User: What chemical problem does this site pose? The target is an OmpA family protein from Rhodanobacteraceae, possibly a single domain of it, and the binder is a nanobody.

Target sequence: MKLRWTKNSMLTGLILGLMACASSQTAFSTDFSIDAVFFNDGVPAKGGTLDASLVGSNESLQVLKNDADAIKSLKPPHRVKIVGHTDSKECSGKACEALSLRRAELVFNWMVANGVPTSMLLPPEGHGSHEPVASNDIPKGRARNRYVEFQVVPSTPQL

Starting nanobody: QVQLQESGGGLVQPGGSLRLSCAASGDIYSILEMGWYRQAPGHQRELVAVKTKHRGPEYTESVKGRFTISRDNARKMVYLQMNSLKPEDTAVYYCNAEVLVRRSGRLVSEDYWGQGTQVTVSS

The predicted pose of the binder on its target:
């Protein structure tokens, strides 16, 4: 059972009716996302494997297969940087940099093994716990912060 | 902006079926979780079903075996197939999505809600 009581307090989201015109434009867009994947607490250790480290390994590997297809469809000069992250409690200091880099390296190696040309990829990076997407104070937020993302370079300008 | 739009609610007899749909749109990096909540008059909003991209679906006990959640990740859609409907299923059903969005070059997790769609089960 999830205890996301904050979802109920967000009832002000009833503004969807006012935004209907904007959503009609985006309703015609194709989904092309290069989706993040998420990791279990404190893994991988040195020598650990990707499938043992991913949350929902079978489903996450399918996400990565879709991601690989999306990367292969990119046109020059675009390339993809694979960036790993940690939460702030599974590690500290340089250990977070190392853990986040191991996560990115496992995904990088998997992408190459699954047909992504190395020319489409930049060197993987580990950014430690410096870029949380959610609160590190609660378990669900920490789970969201244990991730690998894909950054398309040069980036598409925000509209 | 990120927006959720629901459809598929209505009036149905006991034992009947409905299929709810929810479309997410806007500048979304990744959809982490989509699901359905419901609220009957005089009650708090409760979880019905939720699906993450990375795990199998979860359901509240009272709907297991009767409701099925599914996602179309390419279309950013979530569906709730509701079979064997009972009067106790009468409620406003809300779509919810937890998404990653890029703000000033960084990813942030944000929650969004639809306006709700009425489901009424009566004889």
């Amino acid at each position: 059972m999830k205890l996301r009581w904050t979802k109920n307090s967000m009832l002000t989201g009833l503004i969807l009716g006012l935004m209907a015109c904007a959503s009609s434009q985006t309703a015609f867009s194709t989904d092309f996302s290069i989706d993040a994947v998420f990791f279990n607490d404190g893994v991988p250790a040195k020598g650990g494997t990707l499938d043992a480290s991913l949350v929902g390994s079978n489903e996450s590997l399918q996400v990565l297969k879709n991601d690989a297809d999306a990367i292969k469809s990119l046109k020059p000069p675009h390339r993809v940087k694979i960036v790993g992250h940690t939460d702030s409690k599974e590690c500290s200091g340089k250990a977070c940099e190392a853990l986040s880099l191991r996560r990115a390296e496992l995904v990088f190696n998997w992408m190459v093994a699954n047909g992504v040309p190395t020319s489409m990829l930049l060197p993987p990076e580990g950014h430690g716990s410096h870029e949380p997407v959610a609160s590190n104070d609660i378990p669900k937020g920490r789970a969201r912060n244990r991730y690998v993302e894909f950054q398309v370079v040069p980036s598409t300008p925000q509209l | 902006q990120v927006q959720l739009q629901e459809s598929g609610g209505g009036l149905v007899q006991p034992g009947g079926s409905l299929r709810l749909s929810c479309a997410a749109s806007g500048d979304i990096y990744s959809i982490l979780e989509m699901g359905w909540y419901r609220q009957a008059p005089g009650h708090q909003r409760e979880l019905v079903a939720v699906k993450t991209k990375h795990r199998g679906p979860e359901y509240t006990e009272s709907v297991k075996g009767r409701f099925t959640i599914s996602r179309d990740n390419a279309r950013k859609m979530v569906y709730l197939q509701m079979n064997s409907l009972k009067p106790e299923d009468t409620a406003v059903y809300y779509c919810n999505a937890e998404v990653l969005v890029r703000r000033s070059g960084r990813l942030v997790s944000e929650d969004y809600w639809g306006q709700g769609t009425q489901v009424t089960v009566s004889s």

Expert: The site mixes acidic, basic and hydrophobic side chains with exposed backbone. Binding strips water from these groups, so the nanobody must supply partners for the polar ones while fitting against the greasy ones. All structures and outcomes here are computed, with designs judged by predicted interface scores and no measured affinities. Numbering is sequential along each chain, not by an antibody scheme.

User: What happens with phenylalanine in place of Tyr29 and threonine in place of Leu32, both in the binder's CDR1? Tyr29 rests on the target's Glu149 and hydrogen-bonds to its Phe150 backbone, while Leu32 lies against its Phe38 and Arg144.

Expert: This design is inferior by the score, so the starting sequence remains the working design. No reliable pose emerges. Losing either the tyrosine hydroxyl or leucine's hydrophobic bulk could be responsible.

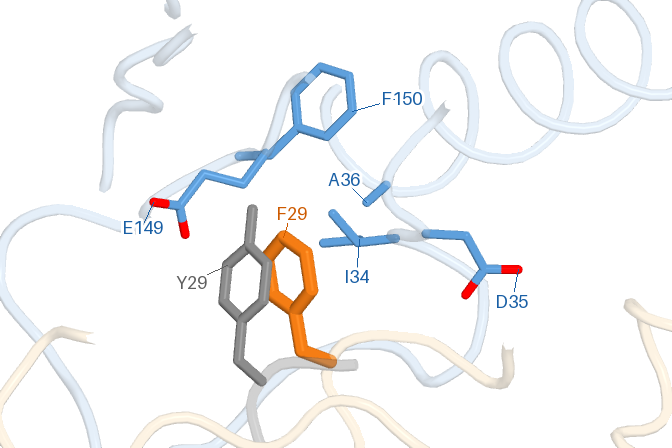
Phenylalanine in place of Tyr29 near the target's Glu149 and Phe150, with the old side chain gray, the new one orange and target residues blue. Throughout, dashed lines are the polar contacts of just the one model drawn; the text counts only contacts that most of the models share.

User: And isoleucine in place of Leu107, in CDR3? The leucine sits against the target's Tyr147 and Glu149.

Expert: Predicted binding is weaker, and the binder's placement is uncertain. Isoleucine is just as greasy but branches nearer the backbone, which may fit this strand surface less well.

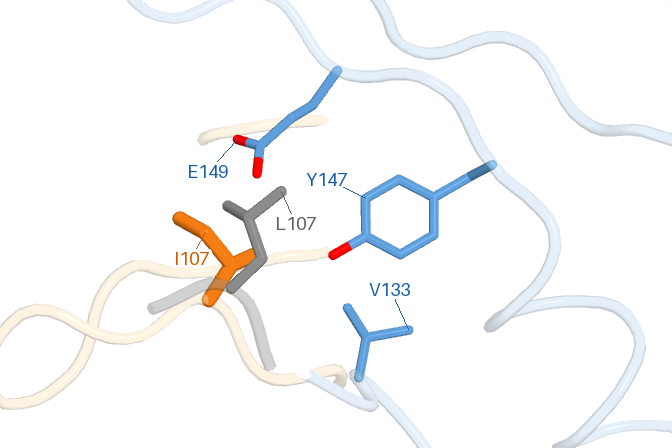
Isoleucine in place of Leu107, overlaid on the earlier pose beside the target's Tyr147 and Glu149.

User: What about leucine in place of Tyr29, the residue touching the target's Glu149 and Phe150?

Expert: It is inferior by the score, with no trustworthy pose. Leucine has neither the ring nor the hydroxyl, so it probably cannot reproduce tyrosine's reach to the target backbone.

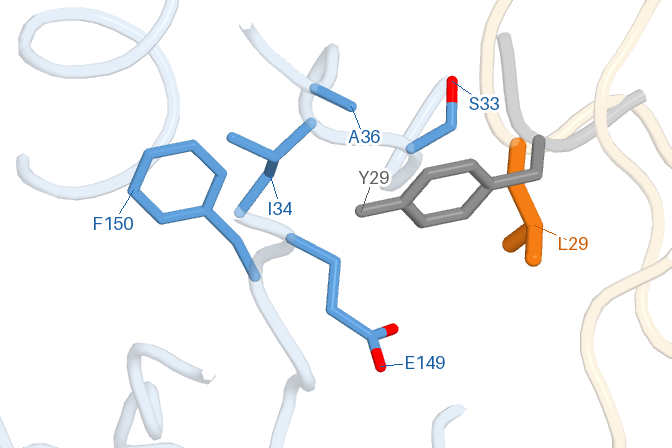
Leucine in place of Tyr29, with the target's Glu149 and Phe150.

User: Suppose we combine phenylalanine in place of Tyr29 with tyrosine in place of Leu32, which touches the target's Phe38 and Arg144.

Expert: The pair is predicted to bind more weakly, and its pose is unresolved. A larger residue at 32 might crowd the interface, but the missing hydroxyl at 29 could equally explain the result.

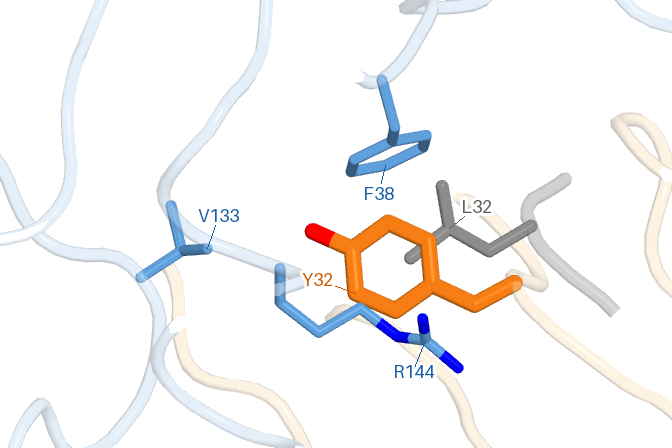
Tyrosine in place of Leu32, with the target's Phe38 and Arg144.

User: In CDR3, how about isoleucine in place of Glu98 and isoleucine in place of Val108? Glu98 forms salt bridges with the target's Lys140 and Arg144, and Val108 grazes its Val133.

Expert: By the score this is inferior, and no dependable pose is found. Removing an acid beside two positive charges is a plausible cause, though the changes are not separated.

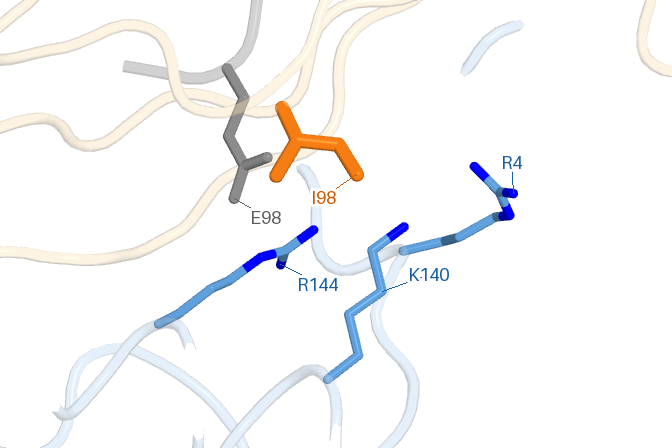
Isoleucine in place of Glu98, with the target's Lys140 and Arg144.

User: What about lysine in place of Asp27 with phenylalanine in place of His54? Asp27, in CDR1, has no lasting target contact. His54, in CDR2, hydrogen-bonds to the target's Ala36 backbone and lies against its Phe38 and Ser60.

Expert: This design is predicted to bind far more tightly and becomes the working design. The pose shifts, and Phe54 settles against the target's Phe38 and Val55. The binder's Lys53 stops packing against the target's Asp35 but keeps their salt bridge, while Lys27 finds no stable partner. A nonpolar ring plausibly suits this hydrophobic patch, but the charge reversal at 27 may also contribute.

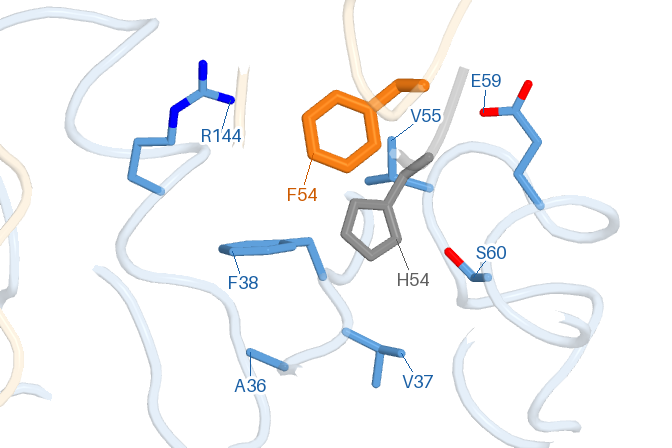
Phenylalanine in place of His54, with the target's Ala36, Phe38, Val55 and Ser60.

User: On that design, what does arginine in place of Tyr29 do? The tyrosine now hydrogen-bonds to the backbone of the target's Ile34 and Phe150 and rests on its Ala36.

Expert: The result is inferior by the score. In a shifted pose, Arg29 only brushes the target's Ser33 and Asp35. Arginine can donate hydrogen bonds, but its flexible, charged chain seems a poor substitute for a hydroxyl held on a rigid ring.

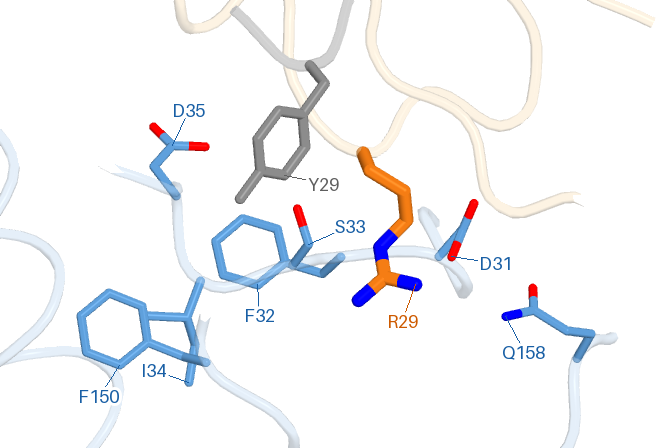
Arginine in place of Tyr29, with the target's Ser33, Ile34, Asp35 and Phe150.

User: And valine in place of Glu33? This CDR1 acid pairs with the target's Lys140 and Arg144.

Expert: Predicted binding is much weaker. The binder moves, and Val33 makes only glancing contact with Arg144. Both of this position's salt bridges disappear, suggesting that the basic patch needs a negative partner here.

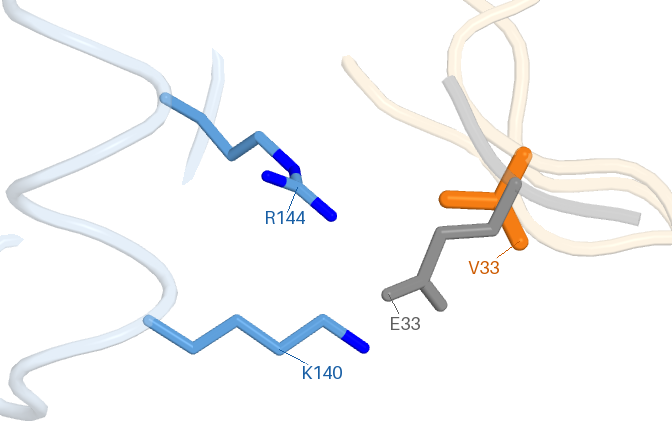
Valine in place of Glu33, with the target's Lys140 and Arg144.

User: What of isoleucine in place of Val108 with arginine in place of Ser109? Val108 skims the target's Val133, and Ser109 makes a backbone-to-backbone hydrogen bond with it.

Expert: That design is far inferior by the score and has no reliable pose. Arginine could in principle keep a backbone bond, but may bring too much bulk and positive charge near the target's Arg144. The change at 108 could share the blame.

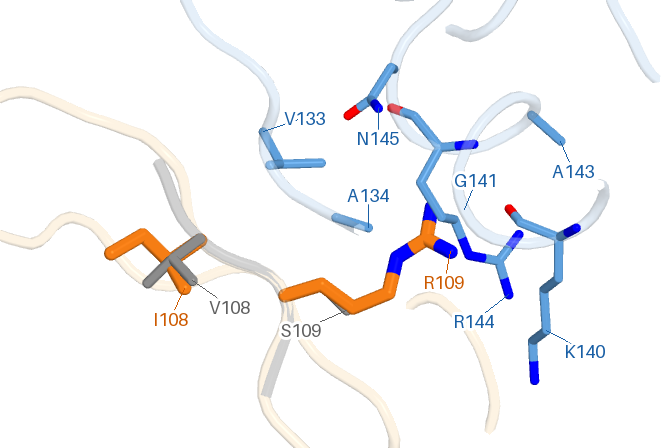
Arginine in place of Ser109 and isoleucine in place of Val108, overlaid on the earlier pose near the target's Val133 and Arg144.

User: How does glutamate in place of Ile28 fare? This CDR1 residue has no persistent target contact.

Expert: It is predicted to bind more weakly. Glu28 finds no partner either, but the pose shifts. The binder's Arg55 gains contact with the target's Val55, while Phe54 loses it. The binder's Tyr29 also loses its bond to the target's Phe150, and Leu107 leaves the target's Tyr147. Ile28 may help shape the loop, an indirect role that contacts alone cannot establish.

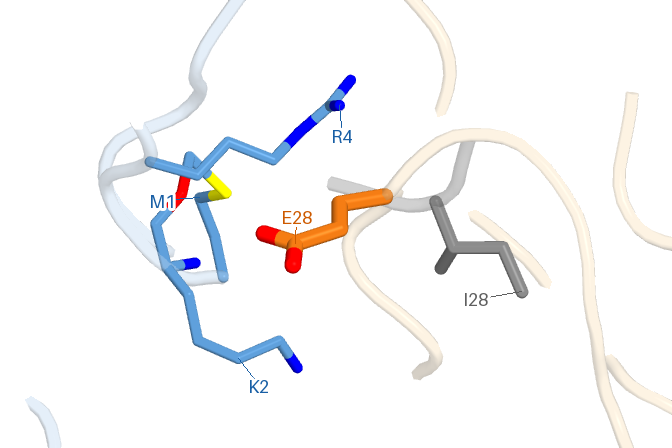
Glutamate in place of Ile28, with the earlier binder overlaid on the new pose near the target's Met1, Lys2 and Arg4.

User: What about phenylalanine in place of Ser109, whose backbone bonds to the target's Val133?

Expert: The score rates it far inferior, and the pose is uncertain. Both bulky replacements at 109 appear in much poorer designs, so close backbone pairing probably leaves little room for a side chain.

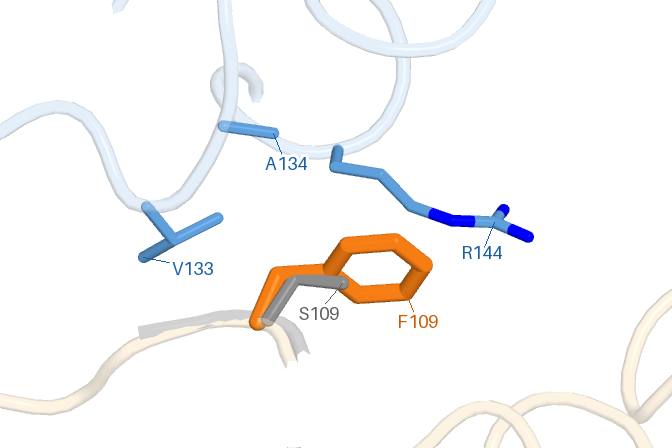
Phenylalanine in place of Ser109, overlaid on the earlier pose near the target's Val133 and Arg144.

User: Consider histidine in place of Arg102 with valine in place of Leu107. In CDR3, Arg102 forms a salt bridge with the target's Glu149, and Leu107 covers its Tyr147 and Glu149.

Expert: Together they are predicted to bind much more weakly, with no convincing pose. Histidine is shorter than arginine and mostly neutral, and valine, like isoleucine, branches near the backbone. Either could loosen the hold on these strands.

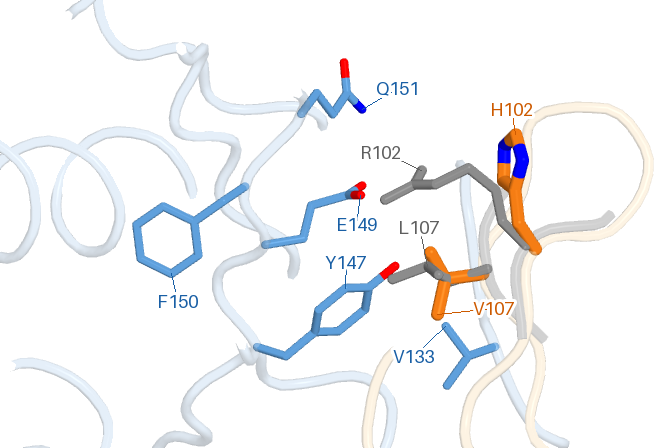
Histidine in place of Arg102 and valine in place of Leu107, overlaid on the earlier pose near the target's Tyr147 and Glu149.

User: And asparagine in place of Ser30 with asparagine in place of Leu32? In CDR1, Ser30 hydrogen-bonds to the target's Asp35, and Leu32 meets its Phe38 and Arg144.

Expert: This one is inferior by the score. Asn30 lies against Asp35 and bonds to the target's Ala36 backbone, Asn32 keeps leucine's neighbors, and the binder's Glu98 adds packing against Arg144. These contacts do not readily explain the decline, though a polar amide against Phe38 may be costly.

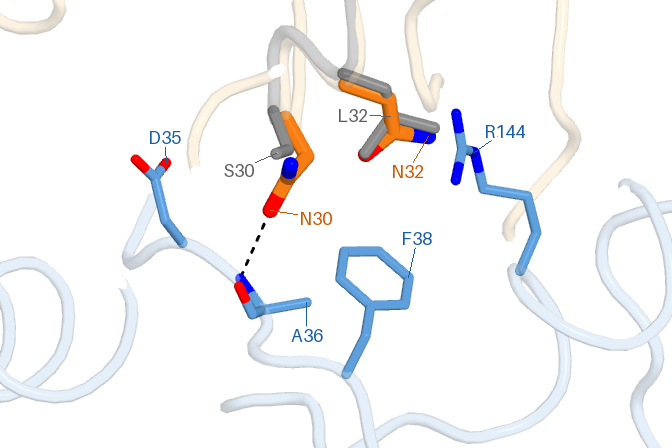
Asparagine in place of both Leu32 and Ser30, with the target's Asp35, Ala36, Phe38 and Arg144.

User: What about tyrosine in place of Ser30, the partner of the target's Asp35?

Expert: Binding is predicted to be far weaker, and the binder cannot be placed with confidence. Tyrosine keeps a hydroxyl but carries it much farther out, on a ring that probably does not fit.

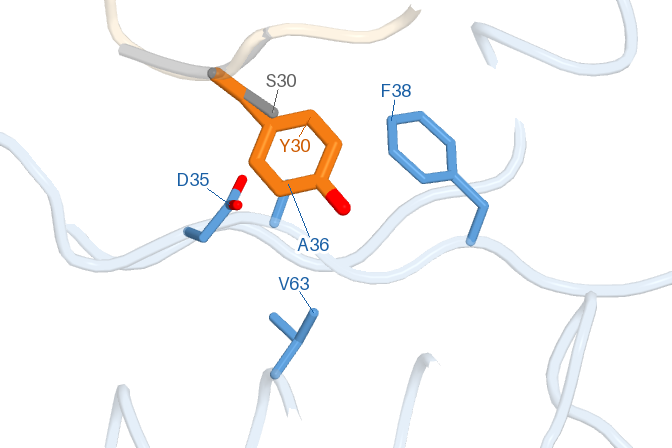
Tyrosine in place of Ser30, overlaid on the earlier pose near the target's Asp35, Ala36 and Phe38.

User: And histidine in place of Arg106? This CDR3 residue now only grazes the target's Glu131.

Expert: The score is essentially unchanged, so the working design keeps arginine. His106 rests against Glu131, but this contact seems peripheral and of little value.

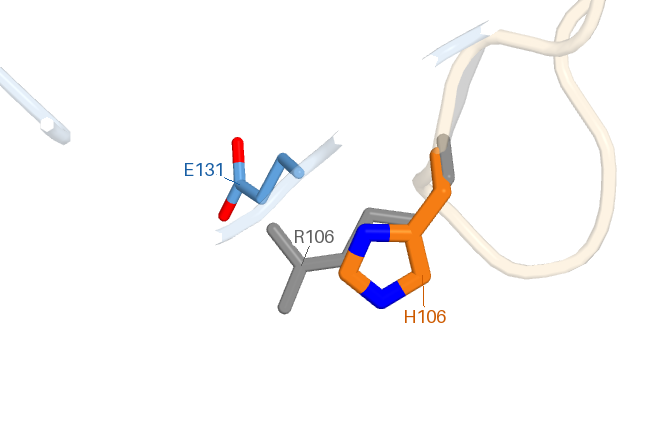
Histidine in place of Arg106, with the target's Glu131.

User: What does phenylalanine in place of Tyr29 do alone? The tyrosine touches the target's Ala36 and bonds to its Ile34 and Phe150 backbone.

Expert: It is far inferior by the score. The pose changes, leaving Phe29 against the target's Ser33 without either hydrogen bond. Only the hydroxyl is removed, so that group appears important in this working design.

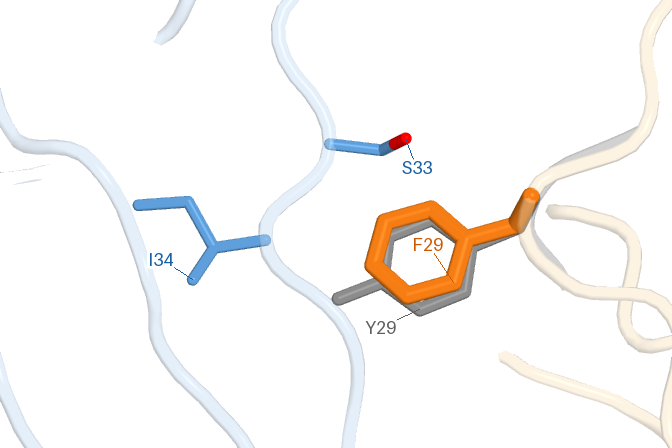
Phenylalanine in place of Tyr29, with the earlier binder overlaid on the new pose near the target's Ser33 and Ile34.

User: How about isoleucine in place of Lys53? This CDR2 lysine forms a salt bridge with the target's Asp35 and bonds to its Ala36 backbone.

Expert: This design is predicted to bind more tightly and becomes the working design. The pose shifts, bringing the binder's Ile53 and Ser30 against the target's Phe38, and Phe54 against its Ala143. Tyr29 trades its bonds to the target's Ile34 and Phe150 for a backbone-to-backbone bond with Ala36, and the binder's Glu98 loses its salt bridge to Lys140. Better burial of Phe38 plausibly outweighs the lost polar contacts.

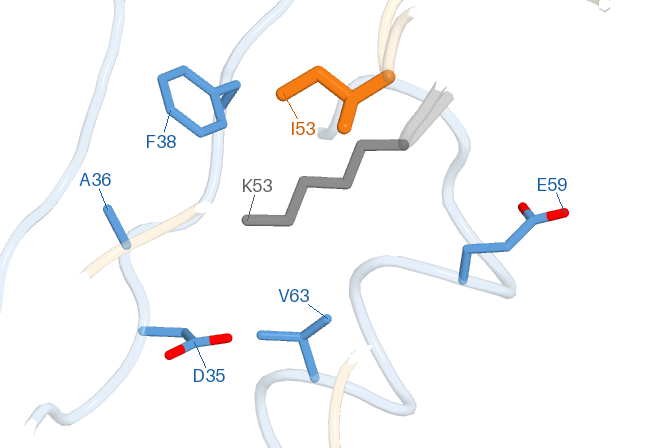
Isoleucine in place of Lys53, with the target's Asp35, Ala36 and Phe38.

User: What about tyrosine in place of Ile28 with leucine in place of Phe54? Ile28 now bonds through its backbone to the target's Ser33, and Phe54 touches its Phe38, Val55, Ala143 and Arg144.

Expert: The combination is far inferior by the score, with no dependable pose. Leucine may cover too little of the patch, or tyrosine may disturb CDR1, and the two effects cannot be told apart.

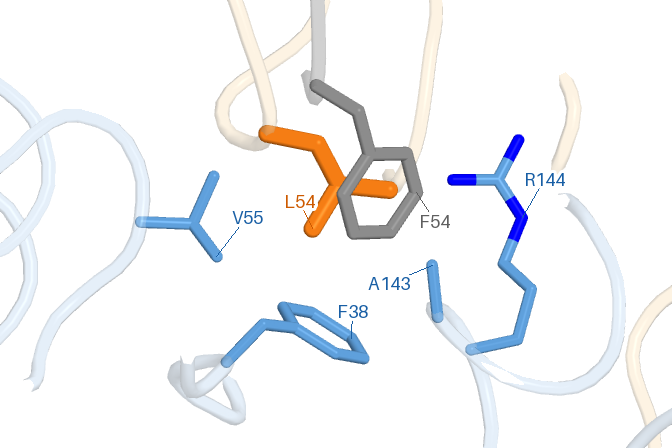
Leucine in place of Phe54, with the target's Phe38, Val55, Ala143 and Arg144.

User: Which design is best overall?

Expert: It is the one with lysine in place of Asp27, isoleucine in place of Lys53 and phenylalanine in place of His54. It is predicted to bind far more tightly than the starting nanobody, and its interface is modelled with confidence.

Final sequence: QVQLQESGGGLVQPGGSLRLSCAASGKIYSILEMGWYRQAPGHQRELVAVKTIFRGPEYTESVKGRFTISRDNARKMVYLQMNSLKPEDTAVYYCNAEVLVRRSGRLVSEDYWGQGTQVTVSS

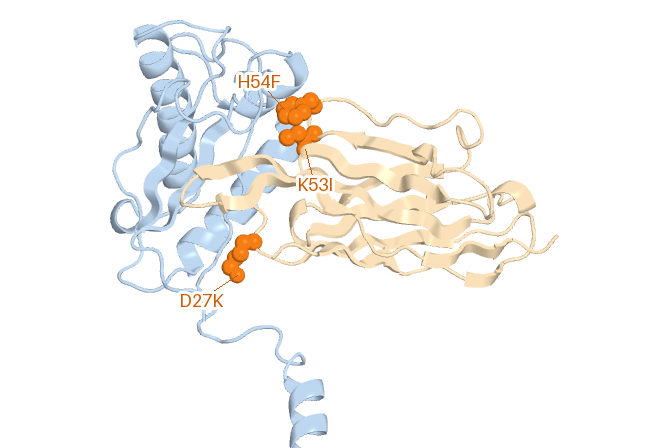
The whole final complex, with the target pale blue, the binder pale orange and the side chains that differ from the start as orange spheres.

User: So what does this target want from a binder?

Expert: The predictions favor a hydrophobic cluster around the target's Phe38, formed by the binder's Leu32, Ile53, Phe54 and Leu100. Matched charges surround it. The binder's Glu33 pairs with the target's Lys140 and Arg144, Glu98 with Arg144, and Arg102 with Glu149. The framework residues Asn73 and Lys76 meet the target's Asp35, though neither is tested by a change.

They also favor leucine at binder position 107, against the target's Tyr147 and Glu149, and small residues at 30 and 109. Tyrosine is preferred at 29, although its replacements all precede the final pose, where its contacts differ. Position 106 tolerates histidine.

The predictions argue against removing the acid at 33 or the hydroxyl at 29, putting large rings at 30 or 109, branching near the backbone at 107, and placing an acid at 28.